# Fitting an antibody to the helices and loops of CopZ

The surface covered by the binder spanned two helices and the neighbouring loops of CopZ, a bacterial copper chaperone. It mixed acidic side chains and lysines with flatter patches of glycine and alanine. The binder was an antibody Fv. All structures and outcomes here were computed, not measured.

Target sequence: MATVTLKVEGMSCNHCKEAVEGSLKKLPGVKSAVVDLDAKTATVTYEEGAVSVDQMKKAVEDQGYDVV

Starting binder: VH: QVQLVQSGAEVKKPGSSVKVSCKASGYTSKILRIHWVRQAPGQGLEWIGYIRTRYGDTEYNQNFKDKATITADESTNTAYMELSSLRSEDTAFYFCARFFQQGLYWGQGTTVTVSS VL: DIQLTQSPSSLSASVGDRVTMSCKSSQSLKYNGNKGNALAWYQQKPGKAPKLLIYWVDNLESGVPSRFSGSGSGTDFTLTISSLQPEDIATYYCHQHVSGHTFGGGTKLEIK

The two are predicted to dock like this:
């Protein structure tokens, strides 16, 4: 089990938080995804080898946000 | 924040092609999702497709798969749309737009006129 | 796939009037895994690019006057201008991004 924190721009409300968390949780191998709107972060706990950080970034960007 | 600047108006003959550019500025990240939208004179908005400039992946409206080719140059934060086999009905305004914060932020538009 | 139908296609009103316009979707715009609906509204003035007004049905974009508001859920959505101003002459489009990207046909708003 590994953890990564993504810096995410454009999240302005709880709908944004839900969209980002939901898209990350749908990825195979993701155990949890927690957005902190104030910190502009998404913290993902995941199984290495089942999902890559690049796949996480793509999932967040598909929701209309930028991963820095 | 991010500003999109499109290339200038084009006048083309039927059967030729045109490549419209969309350059993003004022942005520090190299990851952009750029959409292309058509608006024929006096008509509504029609989604063409998008590209993510870092990854080069695209999605197209099925109606435009044989008409439009969307590419990007990540190093310059520029997206391109090439329209092939131009016909008079391709005369339109073509917009690029950045998908960000659950909405589209638009460039100024490029007029493409196809006439003999 | 998802069609958006806007009504009326054109609308004429006086300065100060309350104006409403409709966007109806062929499928629910409820965003999977989210309570929100993925619908946005754009204002386009003649000869200009569209400008984002509202996202997530009812979230006002920065710099947009508070007289604009959005409402609705599922398949039925409304844009409201509480007191029409002369500068609000434009065509208004709804937009969905639940599945692909679709725009409504637009509502052209004119001042009497």
């Amino acid at each position: 089990m590994a953890t990564v924190t993504l810096k995410v721009e454009g999240m302005s409300c709880n709908h944004c938080k839900e969209a980002v968390e939901g898209s990350l949780k749908k990825l195979p191998g993701v155990k949890s995804a927690v957005v902190d709107l104030d910190a502009k972060t998404a913290t993902v706990t995941y199984e290495e080898g089942a999902v890559s950080v690049d796949q996480m970034k793509k999932a967040v960007e598909d929701q209309g946000y930028d991963v820095v | 924040q991010v500003q999109l600047v499109q290339s200038g108006a084009e006048v083309k003959k039927p059967g030729s092609s045109v490549k419209v550019s969309c350059k993003a500025s004022g942005y520090t990240s190299k990851i952009l999702r750029i959409h292309w939208v058509r608006q024929a004179p006096g008509q509504g908005l029609e989604w063409i497709g998008y590209i993510r400039t870092r990854y080069g992946d695209t999605e197209y409206n099925q109606n435009f798969k044989d008409k439009a080719t969307i590419t990007a140059d990540e190093s310059t934060n520029t997206a391109y749309m090439e329209l092939s086999s131009l016909r008079s009905e391709d005369t339109a305004f073509y917009f690029c737009a950045r998908f960000f914060q659950q909405g589209l932020y638009w460039g100024q538009g490029t007029t493409v006129t196809v006439s003999s | 796939d998802i069609q958006l139908t806007q009504s009326p296609s054109s609308l004429s009103a006086s300065v100060g009037d309350r104006v409403t316009m409709s966007c109806k979707s062929s499928q629910s715009l409820k965003y999977n895994g989210n309570k929100g609906n993925a619908l946005a509204w754009y204002q386009q003035k003649p000869g200009k690019a569209p400008k984002l007004l509202i996202y997530w049905v009812d979230n006002l974009e920065s710099g947009v006057p508070s007289r604009f508001s959005g409402s609705g859920s599922g398949t039925d959505f409304t844009l409201t201008i509480s007191s029409l101003q002369p500068e609000d002459i434009a065509t208004y489009y709804c937009h969905q991004h639940v599945s692909g990207h679709t725009f409504g046909g637009g509502t052209k708003l004119e001042i009497k």

Binder residues carry H: for the heavy chain or L: for the light chain, target residues have no prefix, and numbering is sequential along each chain. Each design was made from, and compared with, the best so far, called the reference.

## The heavy chain at the charged helix and adjoining loops

Design 1 was H:Y27K + H:Y55N. H:Tyr27, in CDR-H1, had no lasting contact, while H:Tyr55, in CDR-H2, lay against Lys58. According to the prediction, the pair made the binder no better or worse at holding CopZ, and the start remained the reference. Neither new residue engaged the target. H:Glu59 gained a salt bridge to Lys58, perhaps offsetting the lost ring.

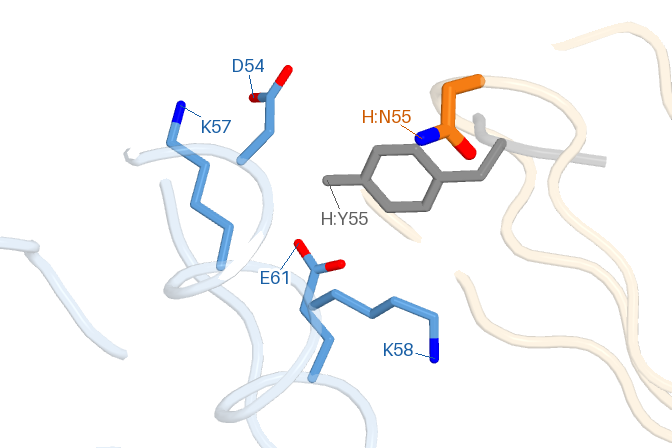
H:Y55N is shown with the old side chain gray, the new one orange, and target residues Asp54, Lys57, Lys58 and Glu61 blue. Throughout, dashed lines are the polar contacts of just the one model drawn; some don't hold up in repeat predictions, and the text doesn't count them.

Design 2 combined H:R52Q + H:Q101L + L:N34Y. H:Arg52 had rested on Lys58 and formed salt bridges with Glu61 and Asp62. H:Gln101, in CDR-H3, had touched Gly10 and hydrogen-bonded to Gly64, backbone to backbone. L:Asn34, in CDR-L1, had met Glu18 and the His15 backbone. This design was predicted to bind less strongly and was dropped. It had no reliable pose, so the loss of arginine's charge pairing was only a plausible cause.

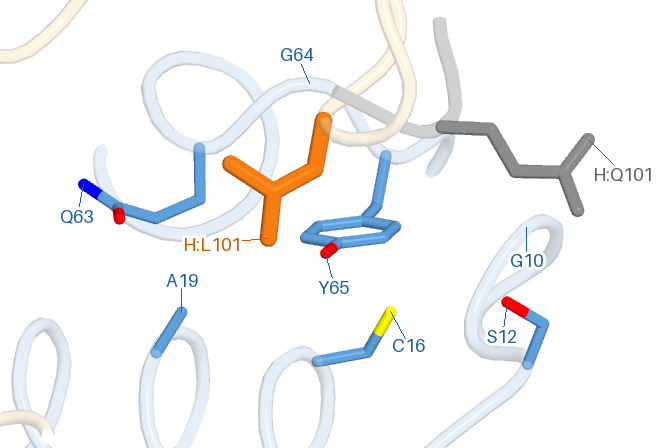
H:Q101L is overlaid on the reference pose near Gly10, Ser12, Gly64 and Tyr65.

Design 3, H:Y55G + H:Q101N, removed the ring on Lys58 and shortened the glutamine beside Gly10. Computed affinity stayed near baseline, and the reference stood. The glycine made no contact, but H:Asn101 kept the backbone bond to Gly64, which apparently did not require the longer side chain.

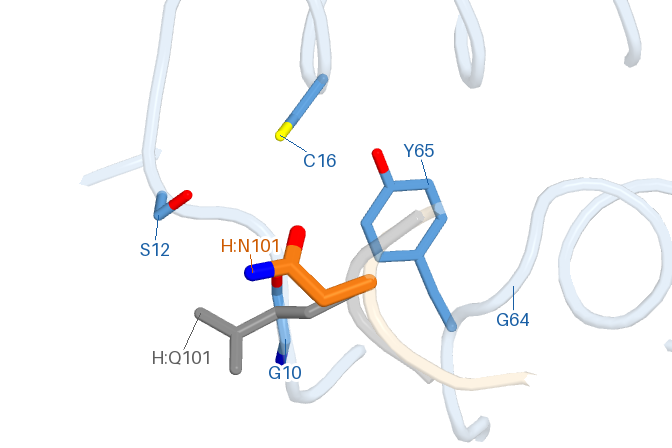
H:Q101N is shown with Gly10, Ser12, Gly64 and Tyr65.

Design 4, H:R52Q + H:Q101W, changed the arginine at Glu61 and Asp62 and the glutamine at Gly10 and Gly64. Once these were introduced, the modelled interaction weakened greatly, and the design was discarded. No dependable pose emerged. Since design 2 shared H:R52Q, the larger loss might have reflected tryptophan crowding the target's loops, although the designs also differed at L:34.

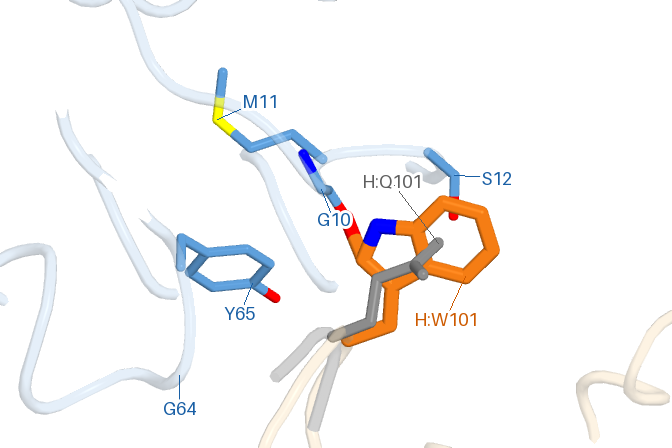
H:Q101W is shown with Gly10, Met11, Ser12, Gly64 and Tyr65.

Design 5 was H:Y27V + H:F99E. H:Tyr27 had been free of the target, whereas H:Phe99, in CDR-H3, had covered Gly64. The reference was predicted to remain by far the better binder, and the variant could not be placed with confidence. One possible reason was repulsion between the new glutamate and nearby Asp62.

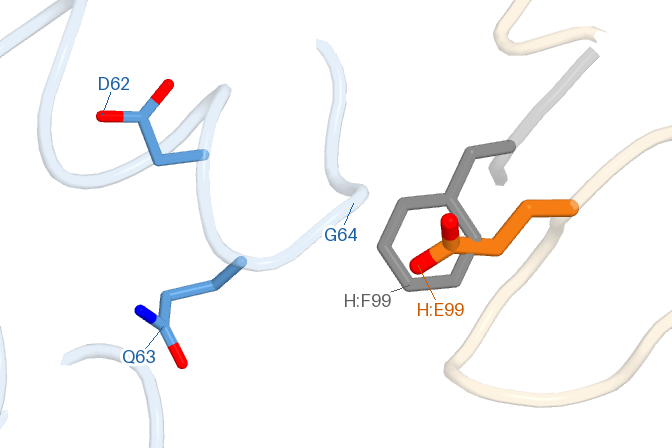
H:F99E is shown with Asp62, Gln63 and Gly64.

Design 6 exchanged aromatics through H:Y27F + H:F100W + L:Y55F. H:Tyr27 had no partner, H:Phe100 had lain across Glu9, Gly10 and Asp66, and the framework residue L:Tyr55 had hydrogen-bonded to Ser12. Predicted engagement was preserved, leaving the reference unchanged. H:Trp100 touched Gly10 and Tyr65 and bonded to Asp66, while L:Phe55 lacked the hydroxyl for Ser12. Gains and losses may have cancelled.

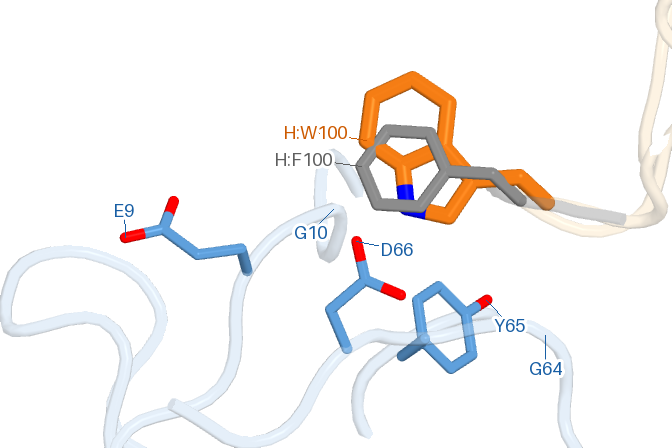
H:F100W is shown with Glu9, Gly10, Tyr65 and Asp66.

Design 7, H:Y27N + H:S29I, altered the same unengaged tyrosine and a serine that grazed Val67. In the prediction it held CopZ about as well as before, and it was not kept. Neither replacement made a lasting contact, suggesting that these positions lay outside the working interface.

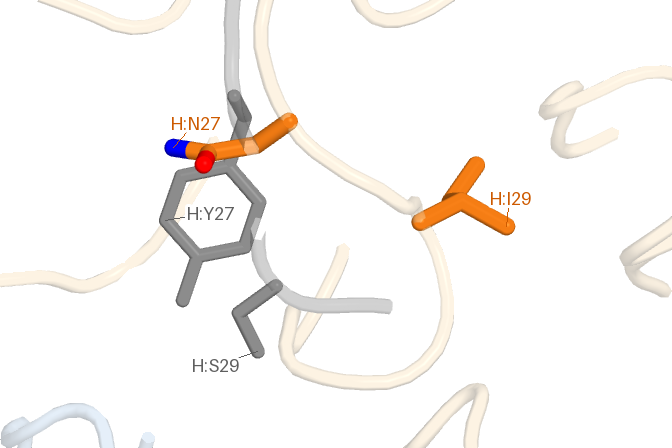
H:S29I and H:Y27N are shown with the old binder overlaid on the new pose and no target residue close enough to draw.

Design 8 was H:R33Y + H:F100K + L:W56L. H:Arg33 had bound the side chain and backbone of Asp62, H:Phe100 had covered Glu9, Gly10 and Asp66, and L:Trp56, in CDR-L2, had rested on His15 and Ala19. The variant was expected to bind far less strongly and was rejected. Removing a salt bridge and aromatic packing together probably cost too much, but there was no trustworthy pose and no single mutation could be blamed.

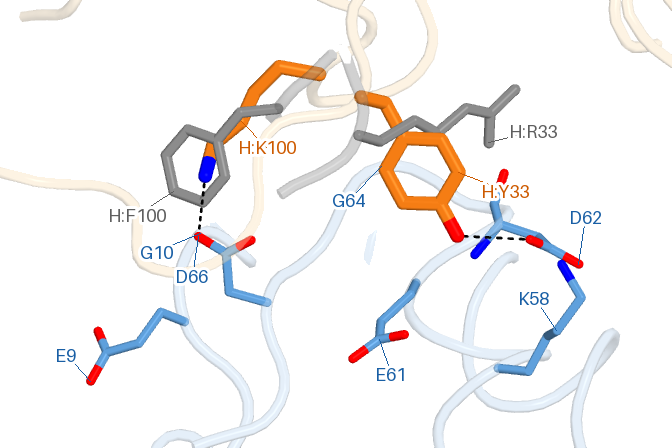
H:F100K and H:R33Y are shown with Glu9, Gly10, Glu61, Asp62 and Asp66.

## CDR-L1 and the heavy loops across both helices

Design 9 was H:Y50F + H:Y55W + L:G33F. H:Tyr50 had no persistent contact, H:Tyr55 lay on Lys58, and L:Gly33 only brushed Glu18. Predicted affinity rose, and this design became the reference. H:Trp55 spread over Lys57, Lys58 and Glu61, L:Phe33 covered Ala19, Gly22 and Ser23, and H:Phe50 stayed clear. Small residues leave room for a ring against a helix, and lysines offer long hydrocarbon stems, so either larger side chain could have helped.

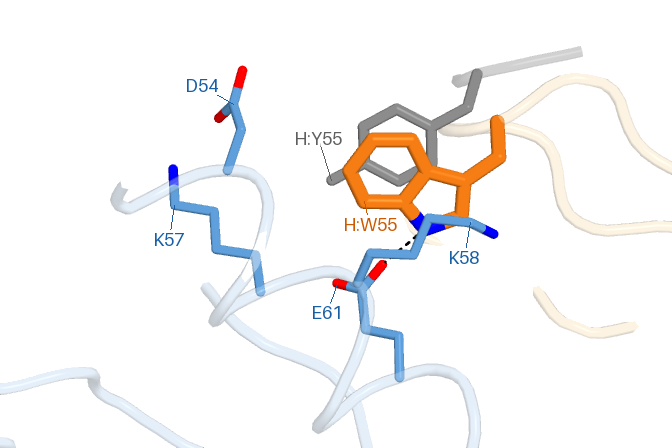
H:Y55W is shown with Asp54, Lys57, Lys58 and Glu61.

Design 10 was H:R98E + L:Y31K + L:G36F. H:Arg98 had formed a salt bridge with Asp66, L:Tyr31 had contacted Ala19 and Gln63, and L:Gly36 had skimmed His15. The computed interaction weakened, so the mutations were dropped. L:Phe36 reached His15 and Glu18, but H:Glu98 lost contact and L:Lys31 kept only a hydrogen bond to Gln63. H:Gln102 also let go of Tyr65. These losses probably outweighed the added packing.

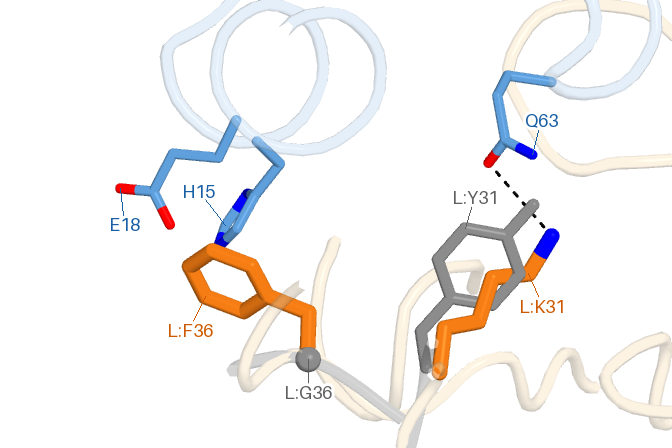
L:Y31K and L:G36F are shown near His15, Glu18 and Gln63, with the old binder overlaid on the new pose.

Design 11, H:L32R + L:N34S, replaced an unengaged CDR-H1 leucine and the asparagine lying on Glu18. It was predicted to outperform the reference and took its place. H:Arg32 formed a salt bridge with Glu61, touched Asp66 and bonded to the Val67 backbone. L:Ser34 hydrogen-bonded to Glu18 and the His15 backbone and touched Ala19. A positive charge seemed well suited to the acidic patch, though its effect was not separated from the serine's.

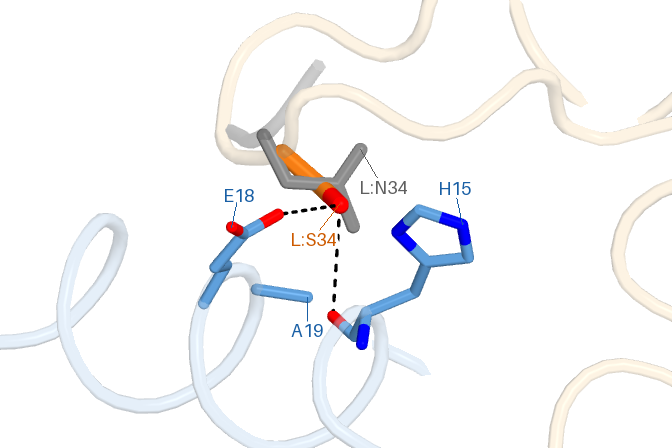
L:N34S is shown with His15, Glu18 and Ala19.

Design 12 was H:W55F + L:F33Y. By then H:Trp55 bonded to Asp54 and lay along Lys57 and Lys58, while L:Phe33 covered Ala19, Gly22, Ser23, Lys26 and Gln63. Modelled engagement was essentially unchanged, as was the reference. L:Tyr33 covered the same patch, and H:Phe55 still touched Asp54 and Lys58. The tryptophan's hydrogen bond therefore appeared dispensable.

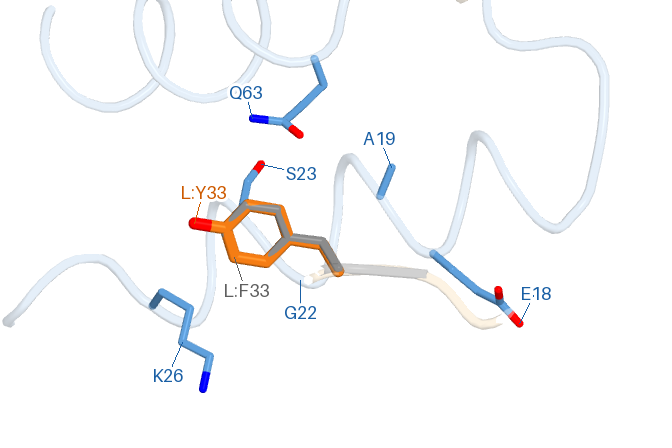
L:F33Y is shown with Ala19, Gly22, Ser23, Lys26 and Gln63.

Design 13, H:W55Y + L:F33G, returned those same helix-covering positions to their starting residues. The prediction made it worse at holding CopZ, and it was set aside. H:Tyr55 touched Lys58 and bonded to the Asp54 backbone, but L:Gly33 scarcely reached Glu18 and Ala19. A smaller ring at H:55 had just been tolerated, making the missing light-chain ring the likelier cause.

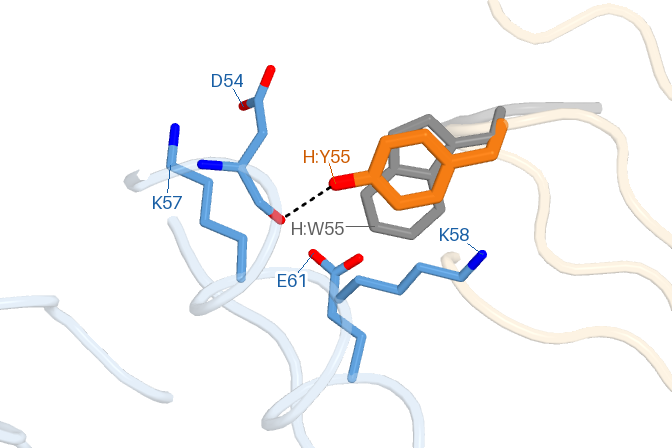
H:W55Y is shown with Asp54, Lys57, Lys58 and Glu61.

Design 14, H:R33S + H:W55Y + L:F33M, changed those rings again, along with an arginine now only glancing off Glu61 and Asp62. It was predicted to bind less strongly and was not retained. H:Ser33 made no contact, H:Tyr55 behaved as before, and L:Met33 reached only Gly22 and Lys26. A flexible chain may have covered this flat patch poorly, although the other mutations could have contributed.

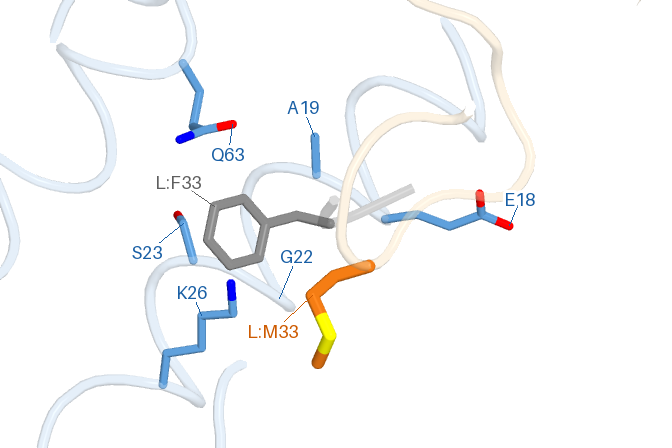
L:F33M is shown with Ala19, Gly22, Ser23 and Lys26.

## Around Glu61, Asp62 and His15

Design 15 was H:F99N + L:S34E. The phenylalanine had covered Gly64, and the serine had contacted His15, Glu18 and Ala19. Predicted affinity remained near baseline, and the reference stayed. H:Asn99 made only faint contacts, L:Glu34 made none, and H:Arg98 lost its salt bridge, while H:Arg33 gained one to Glu61. The contacts did not fully explain the tie. It did suggest that design 5 had suffered from something beyond losing the ring, plausibly the added charge.

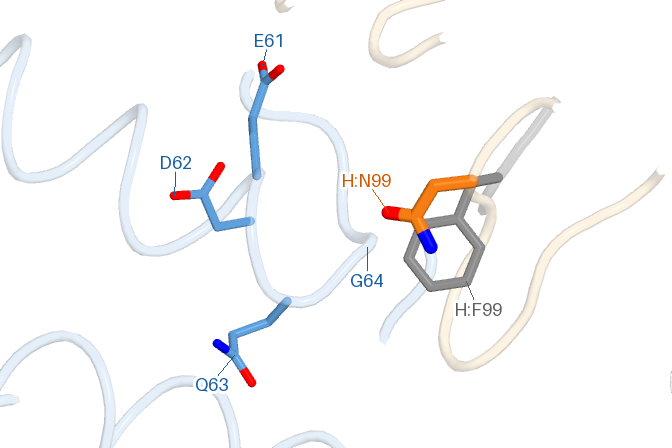
H:F99N is shown with Glu61, Asp62, Gln63 and Gly64.

Design 16 was H:R33N + L:G36L. The arginine had sat loosely by Glu61 and Asp62, and the glycine's backbone had bonded to His15. With these mutations the modelled interaction strengthened, giving a new reference. H:Asn33 hydrogen-bonded to Asp62, and L:Leu36 settled against His15, Glu18 and Ala19. CDR-H3 contacts also shifted, with H:Gln101 gaining bonds to Gly10 and Tyr65. The short polar group, the added nonpolar surface or both could have accounted for the gain.

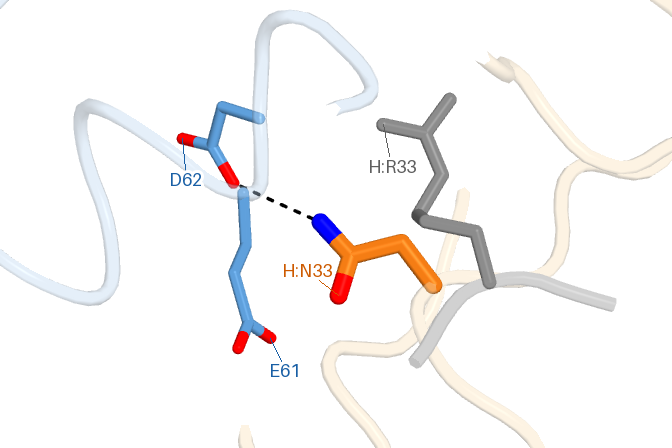
H:R33N is shown with Glu61 and Asp62.

Design 17, L:L36Y + L:V98A, changed the leucine on His15, Glu18 and Ala19 and a CDR-L3 valine with no partner. It was predicted to roughly match the reference and did not replace it. L:Tyr36 kept His15 and Glu18 but not Ala19, and L:Ala98 remained unengaged. The His15 site seemed to accept more than one bulky shape.

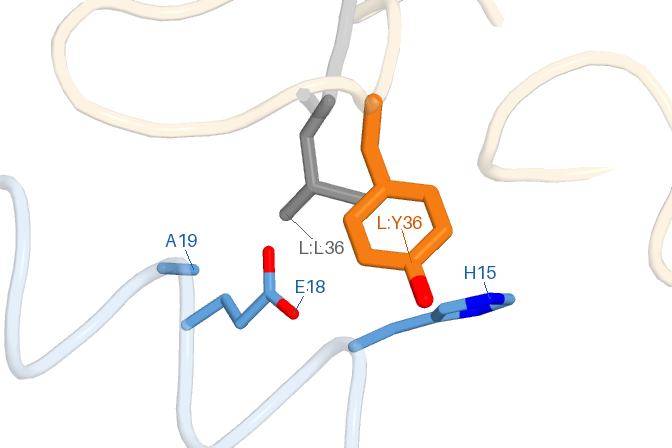
L:L36Y is shown with His15, Glu18 and Ala19.

Design 18 was H:R54E + L:Y31R. H:Arg54, although close to the positive Lys57, had paired with Glu61 and bonded to the Val67 backbone. L:Tyr31 had lain on Ala19 and Gln63. Predicted engagement was impaired, and the reference was kept. H:Glu54 faced the like-charged Glu61, and L:Arg31 hardly met Gln63. As in design 10, a charge reversal came with the loss of L:Tyr31, and either could have been responsible.

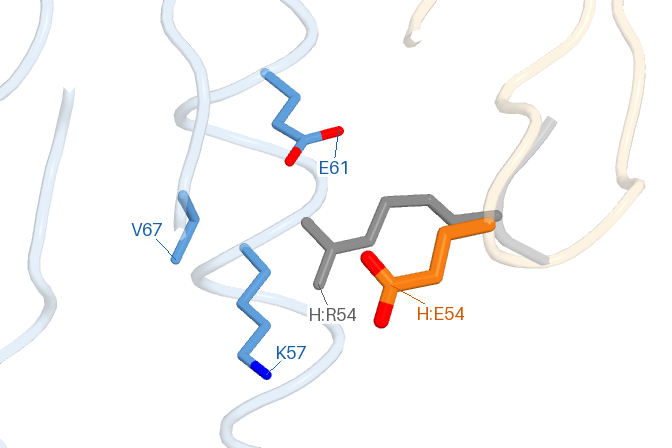
H:R54E is shown with Lys57, Glu61 and Val67.

## The whole interface

The best binder was design 16, carrying H:L32R + H:R33N + H:Y50F + H:Y55W + L:G33F + L:N34S + L:G36L. It was predicted to bind far better than the start, and its interface was modelled with confidence.

Final binder: VH: QVQLVQSGAEVKKPGSSVKVSCKASGYTSKIRNIHWVRQAPGQGLEWIGFIRTRWGDTEYNQNFKDKATITADESTNTAYMELSSLRSEDTAFYFCARFFQQGLYWGQGTTVTVSS VL: DIQLTQSPSSLSASVGDRVTMSCKSSQSLKYNFSKLNALAWYQQKPGKAPKLLIYWVDNLESGVPSRFSGSGSGTDFTLTISSLQPEDIATYYCHQHVSGHTFGGGTKLEIK

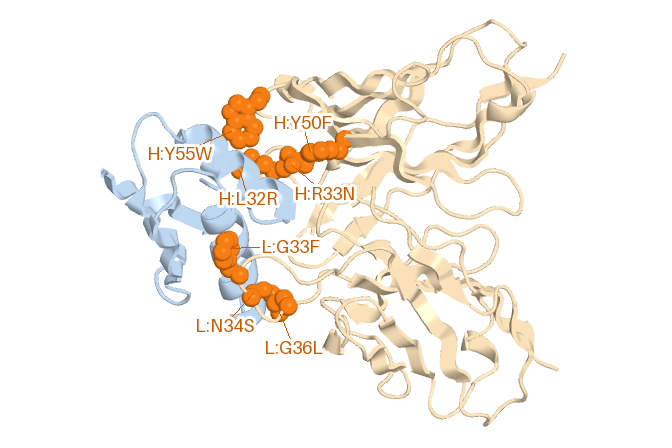
The final complex is shown with CopZ pale blue, the binder pale orange, and side chains that differ from the start as orange spheres.

The predictions favored arginines at H:32, H:52, H:54 and H:98, facing the acidic patch of Glu61, Asp62 and Asp66, with asparagine at H:33 bonding to Asp62. They also favored broad packing on both helices: a large aromatic at H:55 along Lys57 and Lys58, rings at L:31, L:33 and L:56 along the stretch from His15 to Lys26, and leucine or tyrosine at L:36. Serine suited L:34, and glutamine or asparagine suited H:101, whose backbone met Gly64.

The changes to avoid, all inferred from combined mutations, were acidic residues at H:54, H:98 or H:99, loss of H:Arg52 together with a bulky hydrophobe at H:101, and removal of the light-chain rings that covered the helix.